The binder covers a patch of the target where one face of a helix lies beside strands rich in nonpolar side chains, with arginine-bearing loops along the rim. The target is a siderophore-interacting protein C-terminal domain-containing protein from Pseudoclavibacter, or possibly one domain of it, and the binder is a helical minibinder of 85 residues.

Target: MSIEYSASAWHPSRSRRFMIAGDESDLAVIQLMLSALPDRSHGMVFVEYDAERTEPAPIHCPPRVSIHWLPMQPGPDGHGRALARAIDLWREEFLTAPDFDDPSEFRVWIGCAACPVVAALNREIEAQIQPL

Starting binder: PESPPERFLARLVQVLLFVYRNSADDGDDDAERIFERAIRLLARMAADDDSANNPFFAFAGYLFSEEGLERLRSAFRAAVELERQ

The two are predicted to dock like this:
């Protein structure tokens, strides 16, 4: 067997990708995860925040990680809605793509657990990543 | 139902497992080293001037006690062992 077991084994971007999603109550654990991840980690982070009360804080992360700050929708039912929409768009782009062929390609962590819409979305995505 | 310190520890175990899984995918599966690094990072974060107002750190005194750290370490070690089965 050659050292090149398959084309994917040598491809530099074929290591796992992650998606992390949360709100302001998750910032401490999000920072912990991002500081503890390997330097070559890559993925996307979504953080919903109350733009009426706060400004985005610096997050230290590996160079290939993108941070997306999401202003919370106004109104009494706004919490979690912007986050759920971002998670759903991510799912549509990456988990339903025709070339999605490896469930272990993605690692997902979704907080905002007090929001029922986000919690339900988390359960759906967990089932998609582990289809059996 | 779990007490608040138990819920806090359970949440931390899940966070540490996320880090472990990503590190193992990258070829680094040294769970003890991952744990020790994460605890050092968490201790630095808890020392921030704003940590007293952050509900996440309400249990920092318990976590950084000898008992709290050993409970977290044991729970993480057990979770890693289960993951490897």
């Amino acid at each position: 067997m050659s050292i090149e077991y398959s084309a994917s084994a040598w491809h530099p971007s074929r290591s796992r990708r992650f998606m992390i999603a949360g709100d302001e109550s998750d910032l401490a654990v999000i920072q912990l995860m991002l500081s503890a991840l390997p330097d070559r980690s890559h993925g996307m982070v979504f953080v919903e925040y109350d733009a009426e009360r706060t400004e985005p804080a610096p997050i230290h992360c590996p160079p290939r990680v993108s941070i997306h700050w999401l202003p919370m929708q106004p109104g009494p039912d706004g919490h979690g809605r912007a986050l759920a929409r971002a998670i759903d768009l991510w799912r549509e782009e990456f988990l339903t793509a025709p070339d999605f062929d490896d469930p272990s390609e993605f690692r997902v962590w979704i907080g905002c657990a007090a929001c029922p819409v986000v919690a339900a979305l988390n359960r759906e995505i967990e089932a998609q990543i582990q289809p059996l | 139902p779990e007490s608040p310190p138990e819920r806090f520890l359970a949440r931390l175990v899940q966070v540490l497992l996320f880090v472990y899984r990503n590190s193992a995918d990258d070829g680094d599966d040294d769970a003890e080293r991952i744990f020790e690094r994460a605890i050092r990072l968490l201790a630095r974060m808890a020392a921030d001037d704003d940590s007293a107002n952050n509900p996440f750190f309400a249990f920092a005194g318990y976590l950084f006690s000898e008992e709290g750290l050993e409970r977290l370490r044991s729970a993480f070690r057990a979770a890693v062992e289960l993951e490897r089965q």

Every structure and outcome here is computed, and none is a laboratory measurement. Each trial makes substitutions in the binder and is compared with the reference, the best design so far.

Trial 1 is R21Y + F56L. Arg21, in the binder's first helix, lies against target Arg107, and Phe56, in its third, covers target Ala28 and Val29. In the prediction, the pair appears to impair binding severely. Tyr21 still meets Arg107, but Leu56 reaches only Ala28, so the smaller side chain may leave nonpolar surface uncovered.

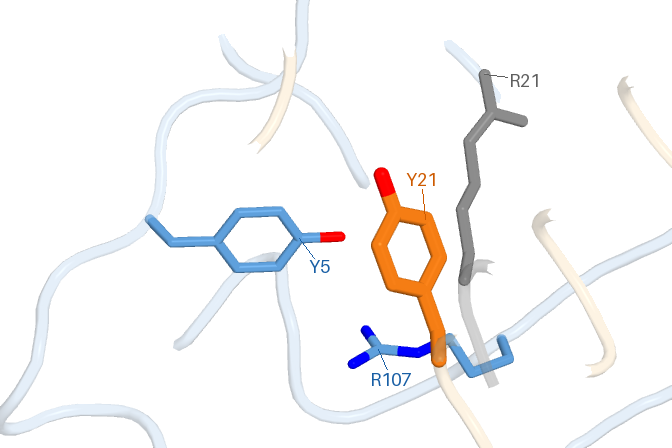
R21Y near target Tyr5 and Arg107, with the old side chain gray, the new one orange and target residues blue. Throughout, dashed lines are the polar contacts of just the one model drawn; the text follows the consensus of the predictions, so the two can differ.

Trial 2 is R11D + V15I. In the first helix, Arg11 forms a salt bridge with target Asp26, and Val15 sits on target Val29, Met33 and Trp109. We'd expect binding on par with the reference's, which stays. Ile15 keeps all three partners while Asp11 has none, suggesting that the bridge is dispensable or its loss offset.

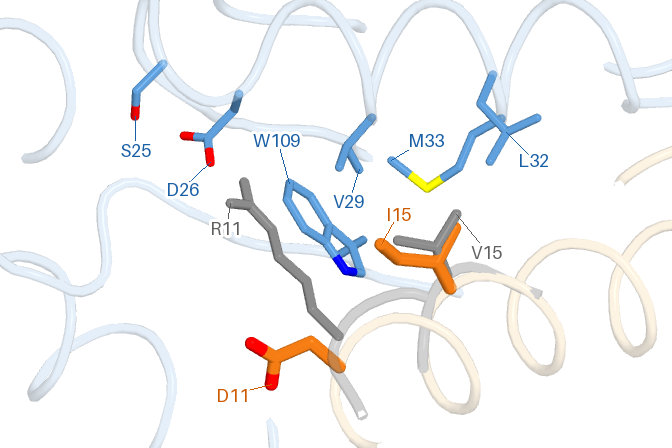
R11D + V15I near target Asp26, Val29, Met33 and Trp109.

Trial 3 is F18L + V19S. Binder Phe18 nestles among target Phe18, Ile20, Met33, Arg107, Val108 and Trp109, while binder Val19 touches target Met33 and Ala36. The predicted verdict is much worse binding. The variant cannot be placed reliably. A polar serine may suit this greasy surface poorly, though the two effects are not separated.

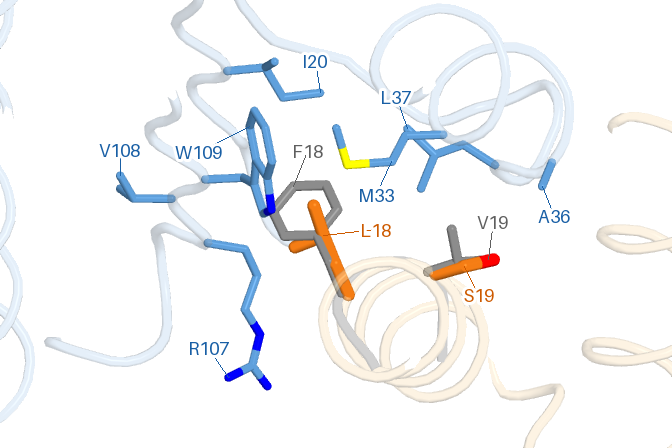
F18L + V19S laid onto the reference pose, near target Ile20, Met33, Ala36 and Trp109.

Trial 4 is R21K + S23D + M45F. Arg21 meets target Arg107, Ser23 grazes target Pro38, and Met45, in the second helix, covers target Ala28, Gln31 and Leu32. The set appears to impair predicted binding. Lys21 keeps its partner and Asp23 pairs with target Arg40, but Phe45 misses Ala28, and binder Asp25 loses its salt bridge to Arg107. The losses may outweigh the new charge pair.

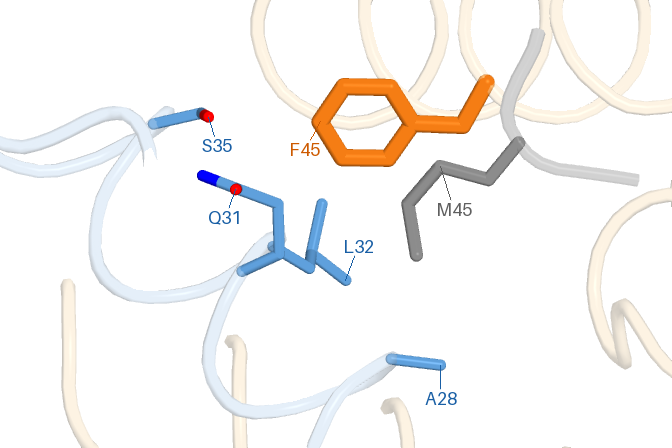
M45F near target Ala28, Gln31 and Leu32.

Trial 5 is L12K + R21P. Leu12 brushes target Leu32, and Arg21 rests on target Arg107. We'd expect far weaker binding than the reference's. No dependable arrangement emerges. Proline may disrupt the first helix here, or lysine may bring charge into nonpolar surroundings.

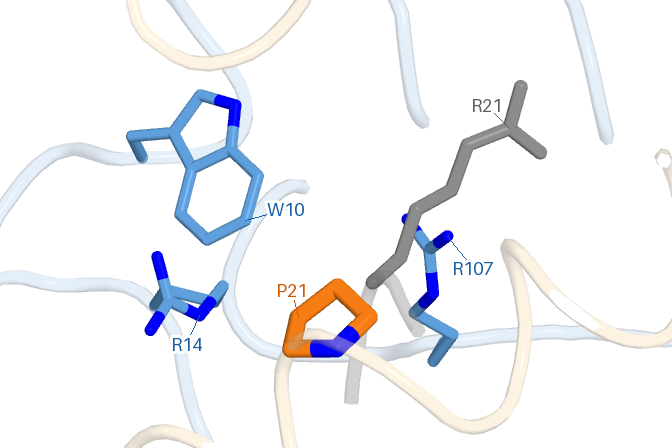
R21P near target Trp10, Arg14 and Arg107.

Trial 6 is V15L + S23T + F57W. Val15 touches target Val29, Met33 and Trp109, Ser23 skims target Pro38, and Phe57, in the third helix, meets target Ala28. The computed verdict is sharply worsened binding. The binder's position becomes uncertain. All three side chains grow, so crowding is plausible, but no culprit can be singled out.

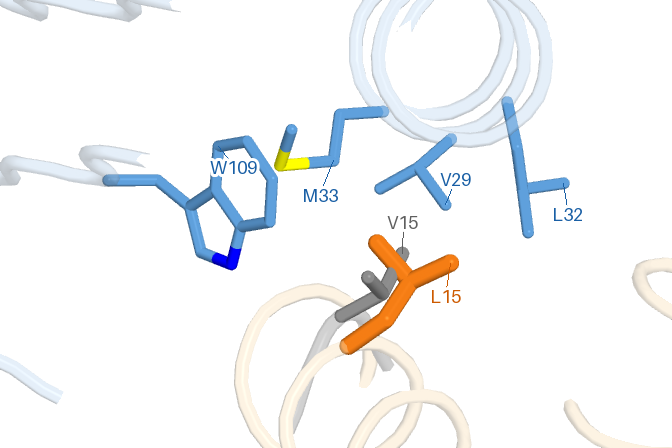
V15L near target Val29, Met33 and Trp109.

Trial 7 is V15T + F18K, changing the two binder residues that lie against target Met33 and Trp109. The pair appears to impair modelled binding greatly. No convincing complex forms, probably because burying a hydroxyl and a charge there costs them their contact with water.

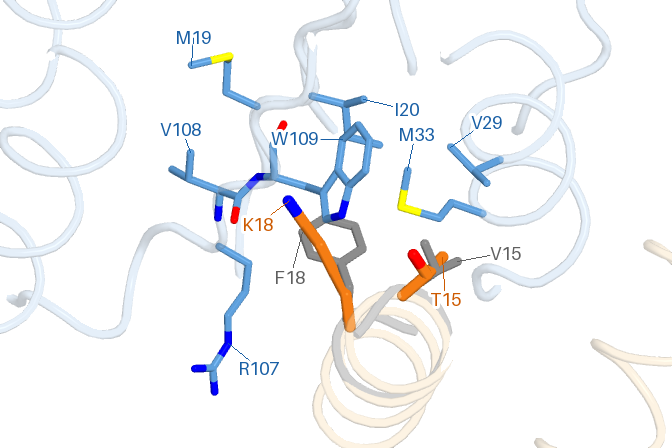
V15T + F18K laid onto the reference pose, near target Ile20, Met33 and Trp109.

Trial 8 is R21L + S23N. Arg21 lies on target Arg107, and Ser23 hardly reaches target Pro38. We'd expect stronger binding, and this variant becomes the reference. Leu21 keeps the Arg107 contact, while Asn23 settles against Pro38 and hydrogen-bonds to the backbone of target Ala36. Removing a positive charge beside arginine could help, as could the new bond.

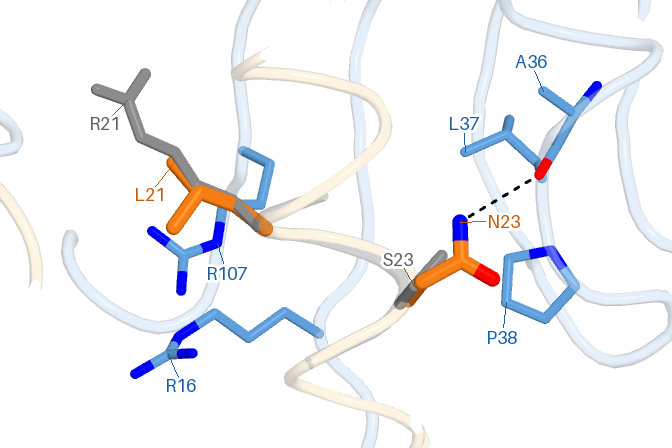
R21L + S23N near target Ala36, Pro38 and Arg107.

Trial 9 is D26P + F56Y. Binder Asp26 touches target Pro38 and pairs with target Arg40, while Phe56 covers target Ala28 and Val29. The predicted verdict is far poorer binding. Pro26 loses both partners, Tyr56 hydrogen-bonds to target Asp26, and the binder shifts, with its Phe18 leaving target Val108 and Trp109. The new bond seems a poor exchange for that packing and the salt bridge.

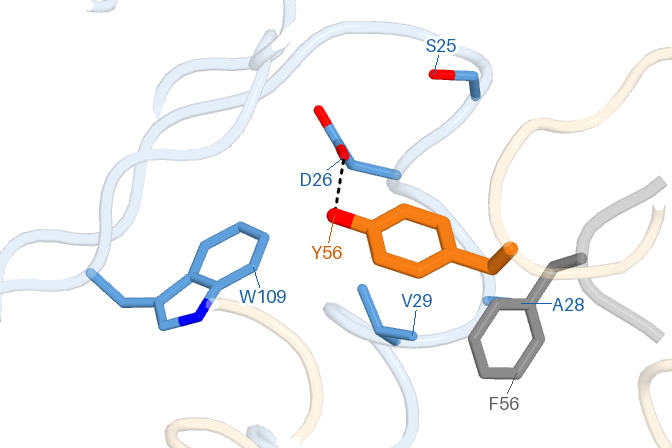
F56Y near target Ser25, Asp26, Ala28 and Val29.

Trial 10 is N23R + D26Y + A38L. Asn23 bonds to target Ala36, binder Asp26 pairs with target Arg40, and Ala38, in the second helix, brushes target Leu32. The set appears to impair predicted binding badly. Leu38 meets Leu32 and Tyr26 bonds to Arg40's backbone, but Arg23 finds no lasting partner. Binder Asp25 and position 26 both lose their salt bridges, which added bulk apparently cannot replace.

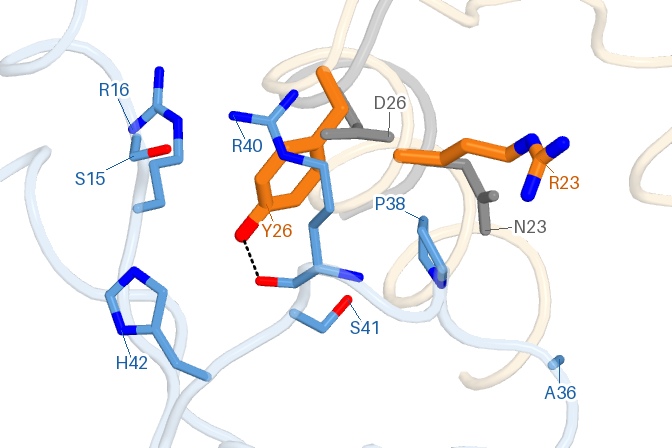
N23R + D26Y near target Ala36, Pro38, Arg40 and Ser41.

Trial 11 is V15P + N22M. Val15 sits on target Val29, Met33 and Trp109, and Asn22 touches target Leu37 and Arg107. We'd expect stronger binding than the reference's, so both are carried forward. Compact, nonpolar Pro15 keeps valine's partners, despite proline's tendency to strain helices. Met22 adds target Arg16 and Phe18, so its longer, greasier chain may fill space that asparagine left open.

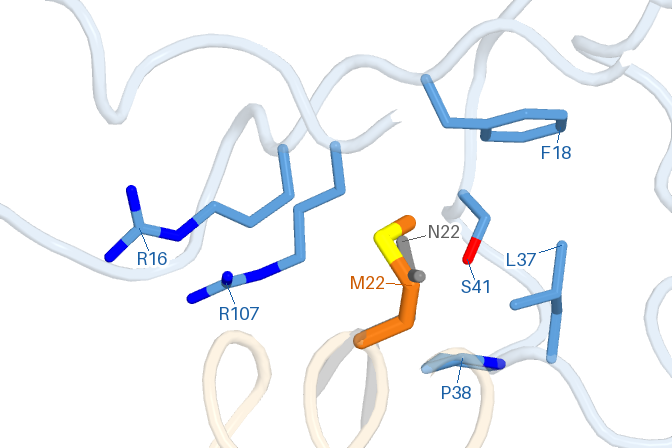
N22M near target Arg16, Phe18, Leu37 and Arg107.

Trial 12 is D26A + G61A. Binder Asp26 lies against target Pro38 and Arg40, while Gly61, in the third helix, makes no consistent target contact. The computed verdict is greatly worsened binding. Ala61 also stays clear, Ala26 keeps only Pro38, and binder Arg37 loses its bonds to target Ser35 and Ala36. Although binder Glu83 gains salt bridges, the missing one to Arg40 is again a likely cost.

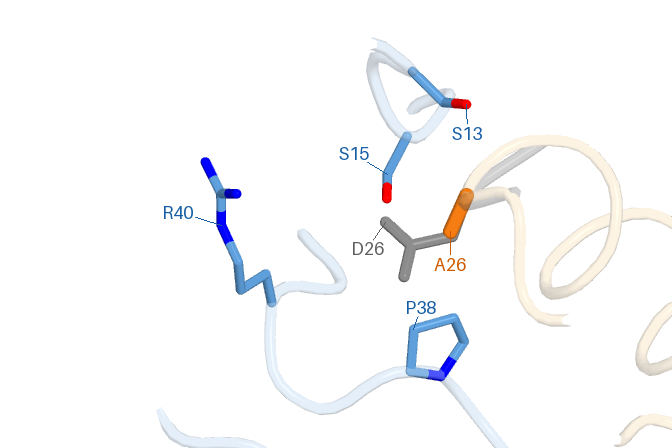
D26A near target Pro38 and Arg40.

Trial 13 is F18L + M45Q + D50P. Binder Phe18 lies on the target's strands and Met33, Met45 covers target Ala28, Gln31 and Leu32, and Asp50, in a loop, has no regular partner. The set appears to improve predicted binding and becomes the reference. Leu18 retains target Ile20, Arg107, Val108 and Trp109, and Pro50 stays off the target. Gln45 hydrogen-bonds to the backbone of Ala28 and Leu32, possibly anchoring the second helix. Leucine's acceptance here casts suspicion on V19S in trial 3.

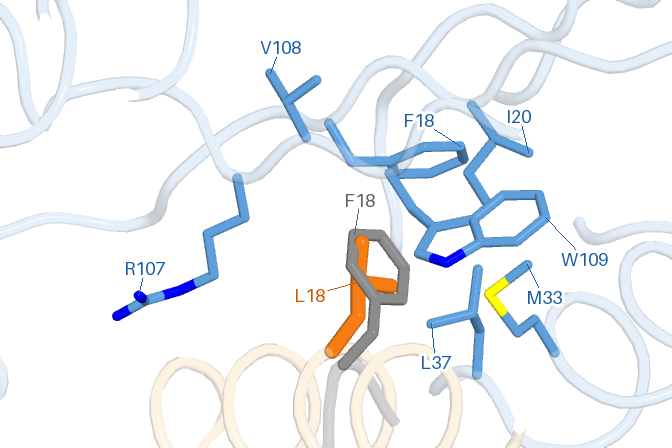
F18L near target Ile20, Arg107, Val108 and Trp109.

Trial 14 is L21I + D25N + L41F. Leu21 touches target Arg107, Asp25 forms a salt bridge with it, and Leu41, in the second helix, covers target Ser35 and Ala36. We'd expect much weaker binding. Ile21 keeps its contact, but neutral Asn25 turns to target Trp10 and Ser15, Phe41 moves toward target Gln31 and Leu32, and binder Leu18 leaves target Trp109. Lost charge pairing and extra bulk may both contribute.

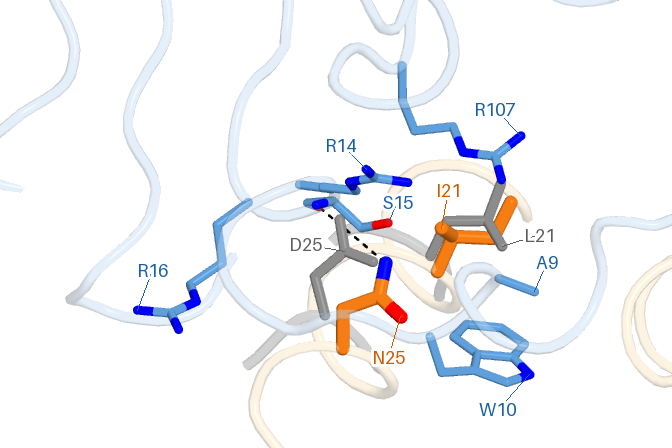
L21I + D25N near target Trp10, Ser15, Arg16 and Arg107.

Trial 15 is L42F + E83W. Leu42, in the second helix, rests on target Leu32, and Glu83, in the fourth, grazes target Gln130. The predicted verdict is far worse binding. Trp83 only skims target Arg107. Phe42 adds target Ala28, but binder Gln45 loses its hold on Leu32, suggesting that the ring crowds its neighbor.

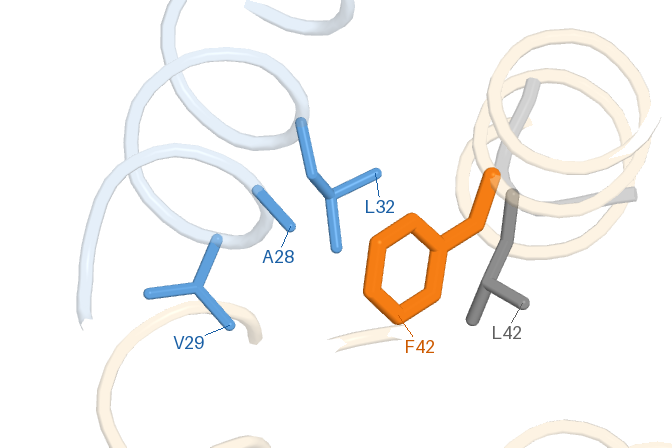
L42F near target Ala28, Val29 and Leu32.

Trial 16 is L16F + L41I + F56L. Leu16 brushes target Leu32, Leu41 covers target Ser35 and Ala36, and Phe56 spans target Ala28, Val29 and Leu32. The set appears to impair modelled binding. Phe16 and Ile41 both meet Leu32, but binder Leu42 loses it and Leu56 keeps only Val29. As in trial 1, leucine seems to cover less than the ring does.

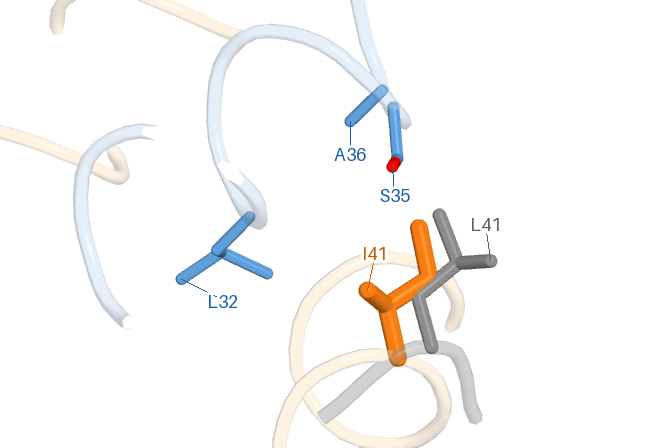
L41I near target Leu32, Ser35 and Ala36.

Trial 17 is A24N + P55A. Ala24, in the first helix, has no stable target contact, and Pro55, in the third, touches target Ala28. We'd expect weaker binding than the reference's. Neither new residue engages the target, and binder Gln45 and Phe56 lose packing against target Leu32. Proline may help position that part of the binder.

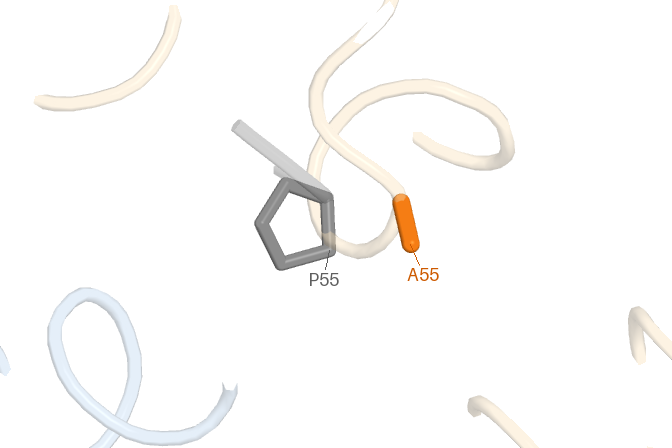
P55A, with the reference laid onto the new pose and no target residue close enough to draw.

The best design overall comes from trial 13 and carries V15P + F18L + R21L + N22M + S23N + M45Q + D50P. It is predicted to bind far better than the start, with a confidently modelled interface.

Final binder: PESPPERFLARLVQPLLLVYLMNADDGDDDAERIFERAIRLLARQAADDPSANNPFFAFAGYLFSEEGLERLRSAFRAAVELERQ

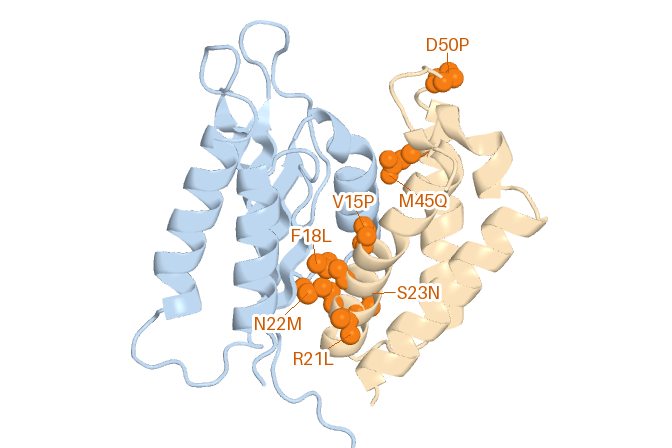
The final complex, with the target pale blue, the binder pale orange and side chains that differ from the start as orange spheres.

The predictions favor a nonpolar center on the binder's first helix: Pro15, Leu18, Val19 and Met22 against target Val29, Met33, Leu37 and the strands, with Leu21 beside target Arg107. At the rim they favor acidic binder residues at 25 and 26, paired with target Arg107 and Arg40. Along the target helix, they favor binder Asn23, Arg37 and Gln45 for backbone hydrogen bonds, and binder Leu41, Leu42, Pro55 and Phe56 for nonpolar cover.

Because the substitutions came in groups, the cautions are inferences. The predictions argue against polar or charged side chains at binder positions 15, 18 and 19, removing either rim acid, placing rings at 41, 42 or 45, and replacing Phe56 with leucine or tyrosine.